# Mutating a minibinder against a Roseobacteraceae protein

The target was a pyridoxamine 5'-phosphate oxidase putative domain-containing protein from Roseobacteraceae.

Target sequence: MTFRTAARPTTPEADIRAWTDQSALRSGRVMLTPDLLALAQSGATILLAARTAEGRPTSAAAAACRALSPTRLRIIMSRGAGKPVIDALREGSRVAVTFTGSNQHHRAFQIKAETAVITPARPEDMPEIERQGLLFCEGLAEIGFTKELAAGWLFADTEDMIAVEVEPERIFTQTPGPGAGAELRP

Starting binder: MKKIKDLSKEEIKLYIKLIAYLVEKYKIVDPNPTPEQLIQFLKSHIKVFREIEDESLKELISLV

A model of the two together, with the target as the first chain:
């Protein structure tokens, strides 16, 4: 899978059409389509959101996402920087994860789930963190960043990483434009 | 921890550009973020921002 997509931004209508085309043969189970799996692993901006026990929203960015299957994502983030989100998830909070593509097409989607499983990061996660971090940096070319300039500045601290595993239950397009926020149904 | 006065003019220009880009991405999820939400988002994502005092990062955000 390449980190580059179409030359112009996609739209919510195009996202719905792509979802429909790719999911026509699936049962009623929520499964991410090949293009959404690719976007999730493309060096996208990844934002996890949860609610504390008091009901307050909390959020944090993640470093990378690994698709374990079309129904299970493994999201790697800093333990320290993500602590309020991690604590909320450990206490049973629902989770939303939004993936926003690079400035090449500005595609975005969100998944929601009732629970998340928190596990230690593992050595096999590290190559994907590096690969997706470099892809993220390449997406910054529009604002004047080179990959070389970005590499030491922009990567998350990898020394204290944790994994958040999520099985999507609902999926939404978040690509800007008319129809943003529409649910992508099986 | 670094303050704005510890940053070069070149660093400030680059940080403002990066912050503007990332805030635009955040606003897809929440169009009306608080400064505290943006600080947490930026520091959770970007290593160099973790080295900047929250008040100075808030000031950089305000320059976007």
């Amino acid at each position: 899978m390449t980190f580059r997509t179409a030359a112009r931004p996609t739209t919510p209508e195009a996202d719905i059409r792509a979802w429909t085309d790719q999911s026509a043969l699936r049962s009623g189970r929520v499964m991410l389509t090949p293009d959404l799996l690719a976007l999730a692993q493309s060096g996208a901006t990844i934002l996890l959101a949860a609610r504390t026990a008091e009901g307050r929203p909390t959020s944090a960015a993640a470093a990378a996402c690994r698709a374990l299957s079309p129904t299970r994502l493994r999201i790697i983030m800093s333990r320290g920087a993500g602590k309020p989100v991690i604590d909320a998830l450990r206490e049973g909070s629902r989770v939303a994860v939004t993936f926003t593509g690079s400035n090449q097409h500005h595609r975005a989607f969100q998944i929601k789930a009732e629970t998340a499983v928190i596990t230690p990061a593992r050595p096999e996660d590290m190559p994907e963190i590096e690969r997706q971090g470099l892809l993220f940096c390449e997406g910054l070319a529009e604002i004047g960043f080179t990959k070389e300039l970005a590499a030491g500045w922009l990567f998350a601290d990898t020394e204290d990483m944790i994994a958040v595993e999520v099985e999507p239950e609902r999926i939404f397009t978040q690509t800007p434009g008319p129809g943003a926020g529409a649910e992508l149904r099986p | 921890m670094k303050k704005i006065k510890d940053l070069s003019k070149e660093e400030i220009k680059l940080y403002i550009k990066l912050i503007a880009y990332l805030v635009e991405k955040y606003k897809i999820v929440d169009p009306n973020p608080t400064p505290e939400q943006l600080i947490q988002f930026l520091k959770s994502h970007i290593k160099v921002f973790r080295e900047i005092e929250d008040e100075s990062l808030k000031e950089l955000i305000s320059l976007v």

All structures and outcomes below were predicted by computer, and none was tested experimentally.

Mutant 1. S44F gave a poorer predicted binder than the starting design. The binder's Ser44, in helix 2, had fitted against target Ala60, Ala61 and Ala81 and hydrogen-bonded to the Ala61 backbone. Phenylalanine lay along target Ala61 to Ala63 without that bond, and binder Gln40 lost its own backbone bond, suggesting that the ring was too bulky.

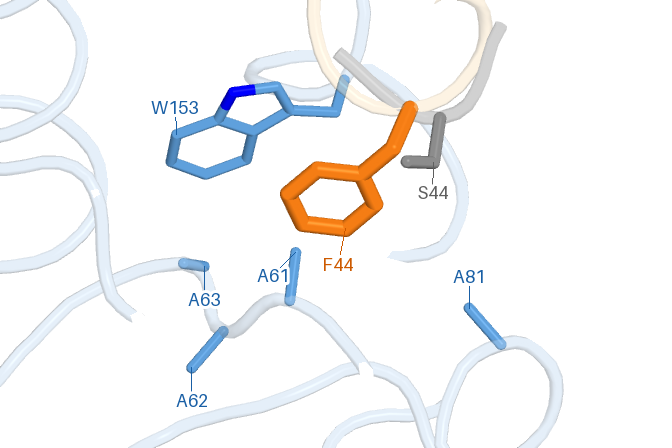
S44F near target Ala61, Ala62 and Ala63, with the old binder laid onto the new pose (old side chain gray, new orange, target blue). Here and below, any dashes link polar atoms that lie close in one sampled model; the text goes by what most predictions agree on, which may be fewer bonds.

Mutant 2. V29A was predicted to be beneficial and became the best design so far. Valine, in binder helix 1, had touched target Leu47 and Thr98, whereas alanine kept only Thr98. The contacts did not explain the gain, although alanine generally suits a helix better than valine does.

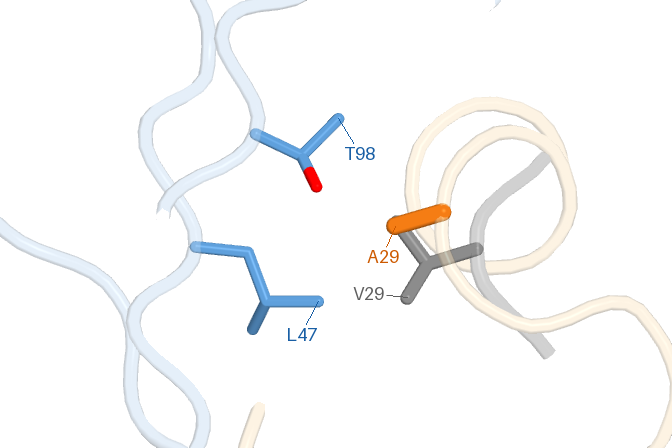
V29A beside target Leu47 and Thr98.

Mutant 3. K17I with H45L was computed to be highly unfavorable, and the complex could not be modelled reliably. Binder Lys17 had rested on target Ile143 and Phe145, bonding to the Ile143 backbone, while binder His45 had met target Thr45, Ala61 and Phe136. Both replacements lacked polar groups, but either could have been responsible.

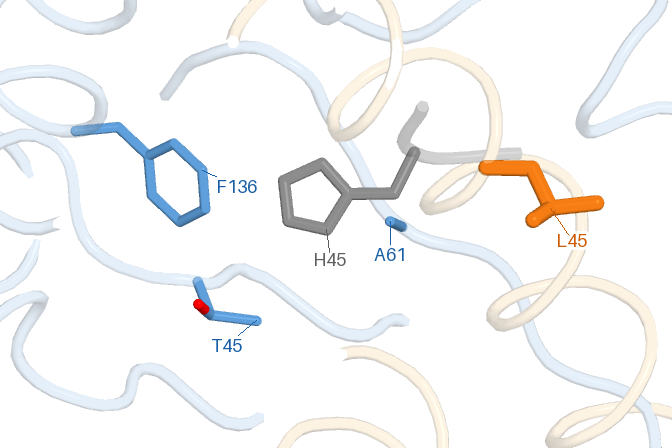
H45L laid onto the earlier pose, near target Thr45, Ala61 and Phe136.

Mutant 4. Q40F was far inferior by the score. The binder's Gln40 had formed hydrogen bonds with target Thr58 and the Ser59 backbone. Phenylalanine could form neither and only grazed Ser59, so a large nonpolar ring seemed ill suited to this polar stretch of strand.

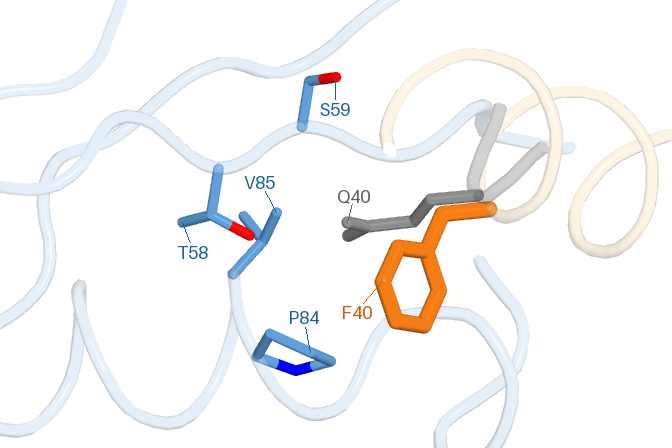
Q40F with target Thr58, Ser59, Pro84 and Val85.

Mutant 5. Y26R with S44R was much less likely to bind, by the model. Binder Arg26 retained the tyrosine's hydrogen bond to target Ser59 but not its packing against Leu47. Binder Arg44 reached target Ala81 and Pro84, abandoning the Ala61 backbone. The binder shifted and its Gln40 lost its hydrogen bonds, perhaps from crowding at position 44.

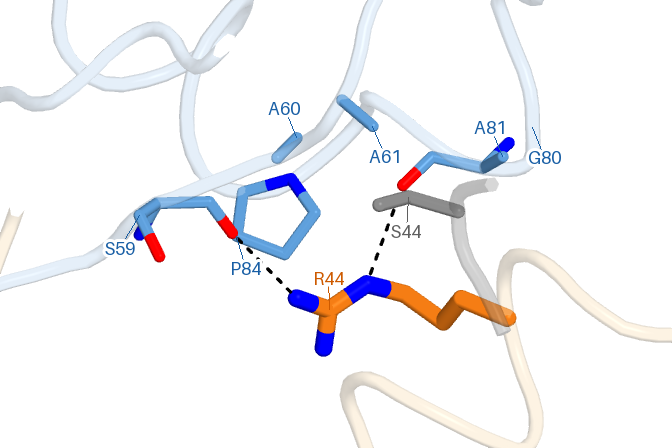
S44R among target Ala60, Ala61, Ala81 and Pro84.

Mutant 6. L18F with S44H made a much poorer predicted binder. Binder Leu18 had nestled among target Leu140, Phe145 and Trp153; phenylalanine instead met Ile143 to Phe145 and Leu149. Binder His44 bonded to the backbone of target Ala62 rather than Ala61. Binder Leu14 and Tyr15 also lost target Trp153, as though the added bulk had displaced helix 1.

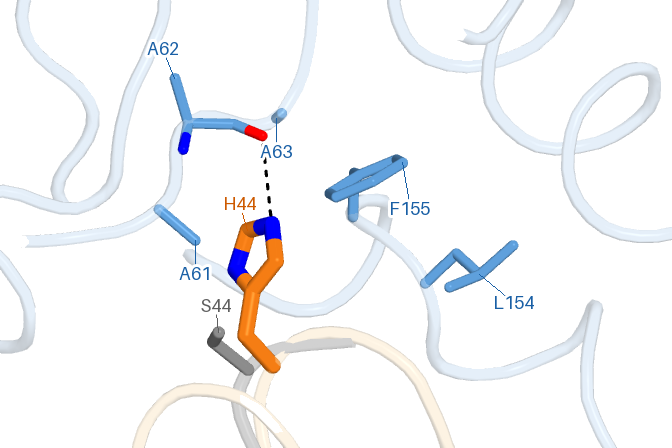
S44H near target Ala61, Ala62 and Ala63, with the old binder laid onto the new pose.

Mutant 7. L14Q with D30N was computed to be favorable, and both mutations were carried forward. Binder Gln14 lay against target Phe145 and Trp153 just as leucine had, and loop residue 30 had no lasting contact in either form. Elsewhere, binder His45 gained a hydrogen bond to target Thr45 while binder Tyr26 lost one to Ser59. The source of the benefit was unclear.

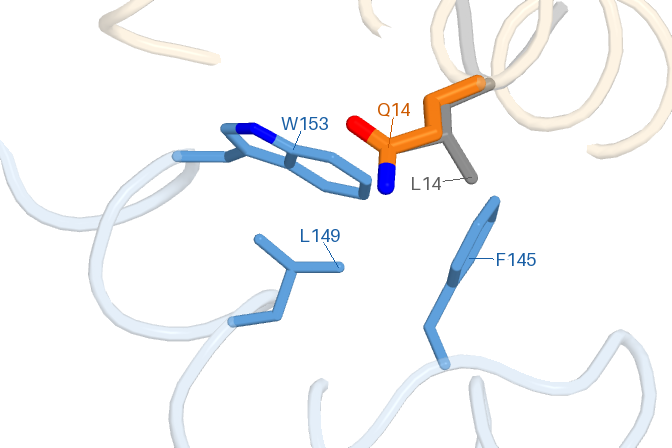
L14Q beside target Phe145, Leu149 and Trp153.

Mutant 8. Y26H with R50K was predicted to be strongly deleterious. Binder His26 still touched target Leu47, and binder Lys50, like the arginine, merely brushed target Ser78 and Ala81. Binder residues 44 to 46 each lost an interaction, but such modest changes hardly accounted for so large a decline.

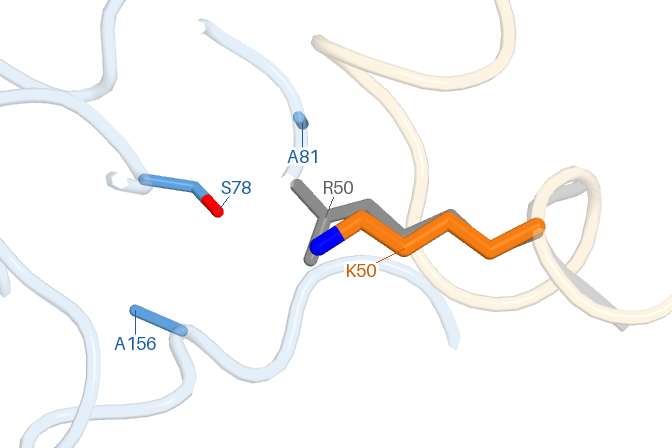
R50K near target Ser78, Ala81 and Ala156.

Mutant 9. K13E with N30D was predicted to be neutral and was not kept. Neither binder position engaged the target steadily, which probably explained the tolerance for added negative charge. The return to Asp30 hinted that L14Q had mattered more in mutant 7, although K13E clouded the comparison.

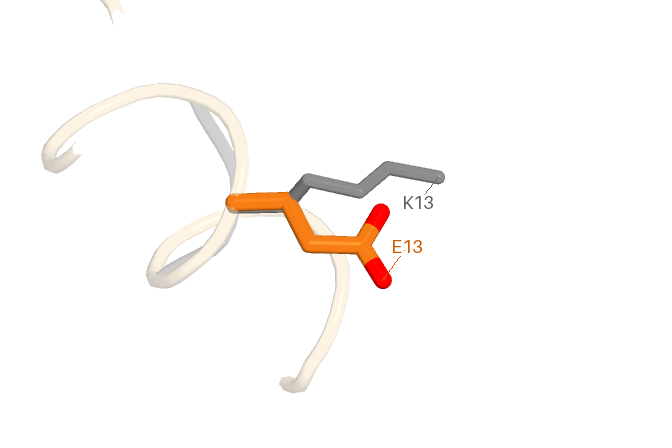
K13E, with no target residue close enough to draw.

Mutant 10. K25N with F41N proved far inferior by the score. Binder Lys25 had reached the backbone of target Gly101; the shorter asparagine bonded to Thr45 instead. Binder Phe41 had covered target Thr45, Leu47 and Ala61, whereas Asn41 scarcely reached Leu47. The binder moved and its Lys17 lost target Ile143. Either shortened side chain might have loosened the fit.

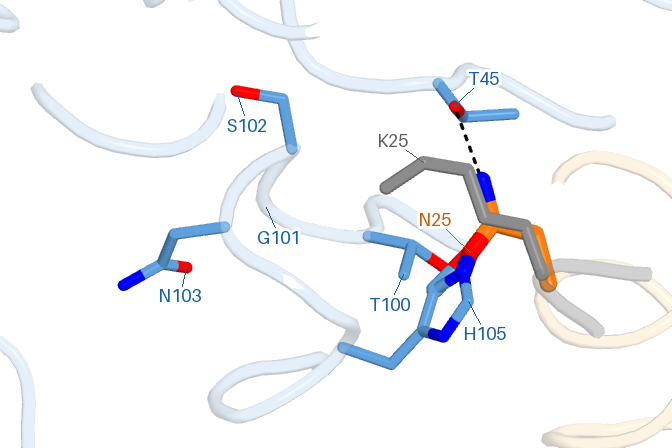
K25N with target Thr45, Thr100 and Gly101.

Mutant 11. H45Q alone made binding much less likely, by the model. The binder's histidine had packed among target Thr45, Ala61 and Phe136 and hydrogen-bonded to Thr45. Glutamine made only glancing contacts, and binder Gln14 and Tyr15 lost target Trp153. The compact ring apparently filled this site as a flexible amide could not.

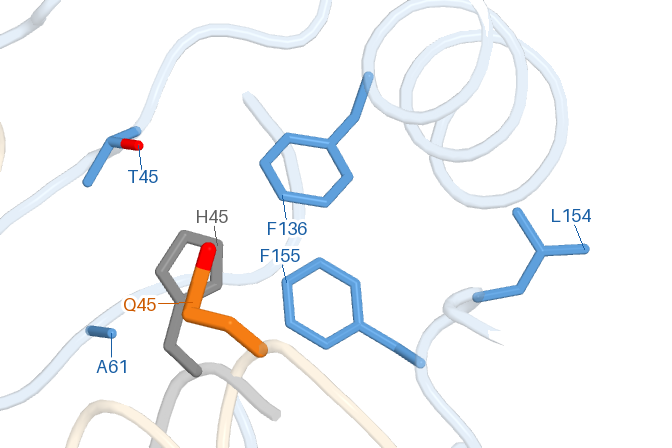
H45Q among target Thr45, Ala61 and Phe136.

Mutant 12. K43T with H45F was computed to be unfavorable. Binder residue 43 hardly touched target Ala81 in either form. Binder Phe45 kept target Ala61 and Phe136 but lost Thr45, and binder Leu22 and Ile46 lost Phe136. The larger, nonpolar ring was the likelier cause, though it was not tested alone.

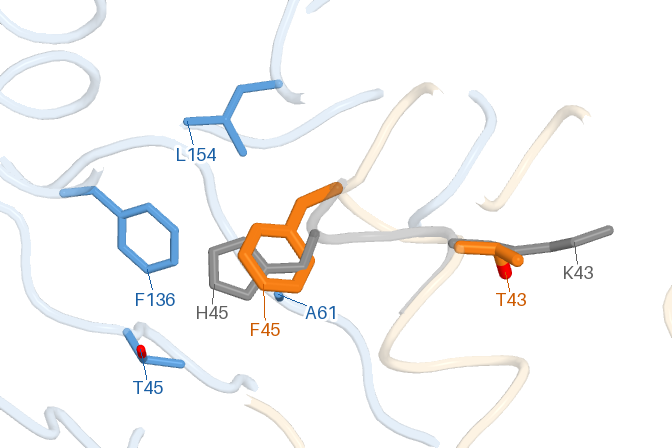
H45F and K43T, with target Thr45, Ala61, Phe136 and Leu154.

Mutant 13. Q40N left the score essentially unchanged and was not adopted. Binder Gln40 had by then bonded to the backbone of target Ala81, while asparagine only skimmed Ser59. That bond thus seemed dispensable, suggesting that the phenylalanine of mutant 4 had suffered more from its bulk or nonpolar character than from lost bonds.

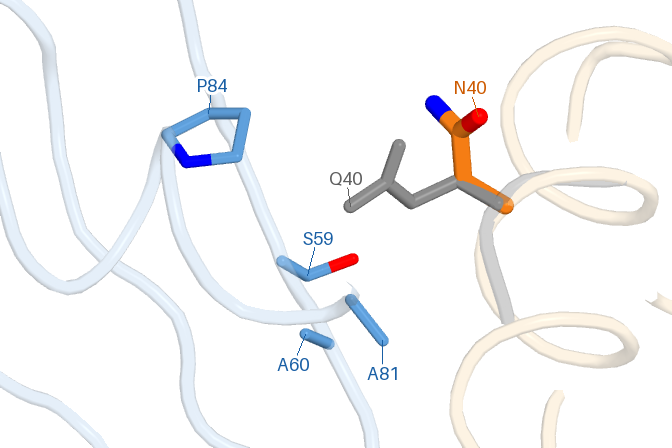
Q40N near target Ser59, Ala60 and Ala81.

Mutant 14. F41Q with I46M gave a better predicted binder and became the best design so far. Binder Gln41 preserved contact with target Leu47 and added a hydrogen bond to Ser59. In the binder's loop, the flexible Met46 reached target Leu154 as well as Phe136 and Trp153. Either gain could have helped, and binder His45 lost its bond to target Thr45 without cancelling the benefit.

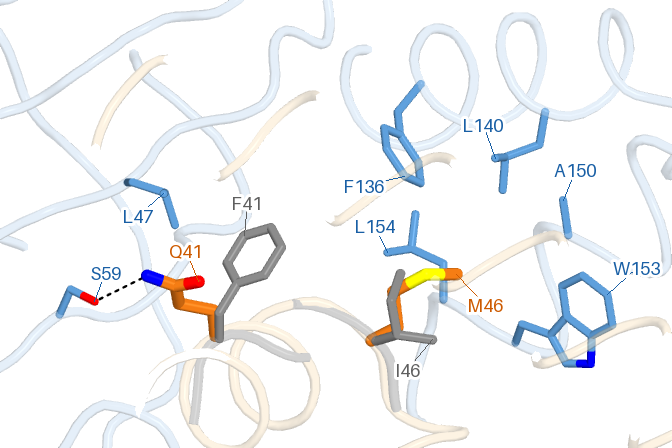
I46M and F41Q, with target Leu47, Ser59, Phe136, Trp153 and Leu154.

Mutant 15. L18Q with I28L was predicted to be severely deleterious, and no dependable binding arrangement emerged. Binder Leu18 had occupied the hydrophobic patch of target Leu140, Phe145 and Trp153, and binder Ile28 had lain against target Thr100, Gln174 and Pro176. Placing an amide in that patch was plausibly the greater cost, but the pair was not separated.

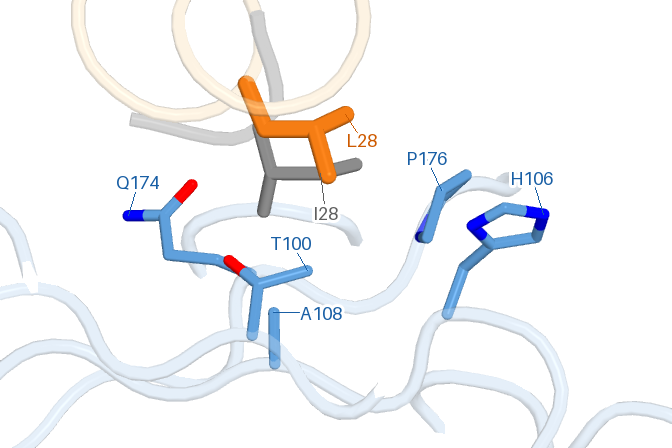
I28L laid near target Thr100, Gln174 and Pro176.

Mutant 16. V48G was inferior by the score. Val48, in binder helix 3, had packed against target Trp153 and made a backbone-to-backbone hydrogen bond with it. Glycine kept little contact, and binder Lys47 lost its bond to the backbone of target Gly152. Glycine's flexibility and missing side chain probably unsettled this segment.

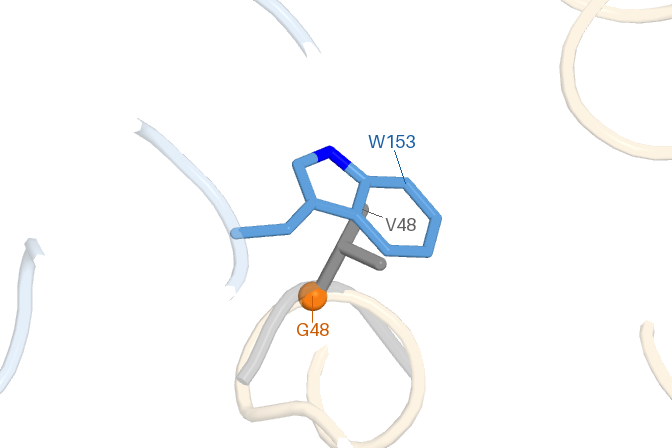
V48G beside target Trp153.

Mutant 17. Q14L with M46I, restoring two original residues, was computed to be unfavorable. Binder Leu14 touched target Phe145 and Trp153 as glutamine had, but binder Ile46 held only Leu154, losing Phe136 and Trp153. Binder Lys47 also lost target Gly152 and Phe155. The contacts pointed toward methionine's value without isolating it.

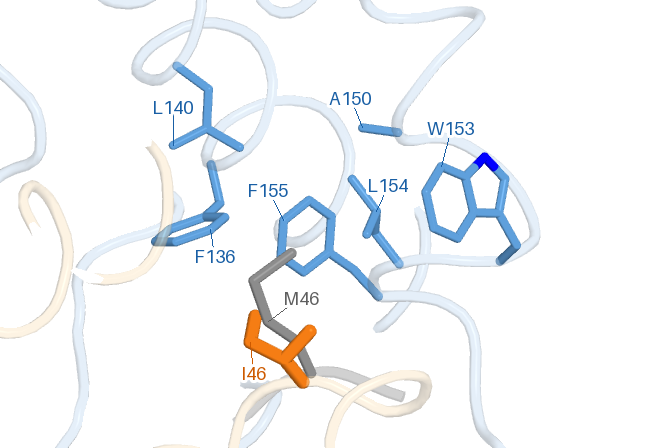
M46I among target Phe136, Trp153 and Leu154.

The best design overall was mutant 14, which carried L14Q, V29A, D30N, F41Q and I46M and was a far better predicted binder than the start.

Final binder: MKKIKDLSKEEIKQYIKLIAYLVEKYKIANPNPTPEQLIQQLKSHMKVFREIEDESLKELISLV

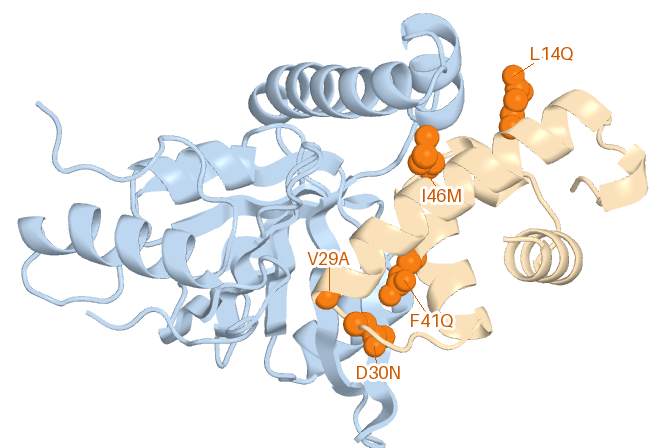
The final complex, with the target pale blue, the binder pale orange and the mutated side chains as orange spheres.

The predictions favored covering the target's hydrophobic patch of Phe136, Leu140, Ile143, Phe145, Trp153 and Leu154. On the binder, this meant leucine at 18, methionine at 46 and valine at 48, with glutamine accepted at 14. Hydrogen bonds to the target's backbone accompanied the packing, from binder Lys17 to Ile143, Lys25 to Gly101, and residues 47 and 48 to the Gly152 to Leu154 stretch.

Against the target's strands, the predictions favored small binder residues at 29 and 44, histidine at 45, and an amide at 40. The best design also placed Tyr26 and Gln41 against target Leu47, with Gln41 long and polar enough to bond to target Ser59. They disfavored bulk at binder position 44, phenylalanine at 40, replacement of His45 and glycine at 48. Mutants altering binder Lys17, Leu18, Lys25, Tyr26 or Ile28 also fared badly, though each carried a second mutation.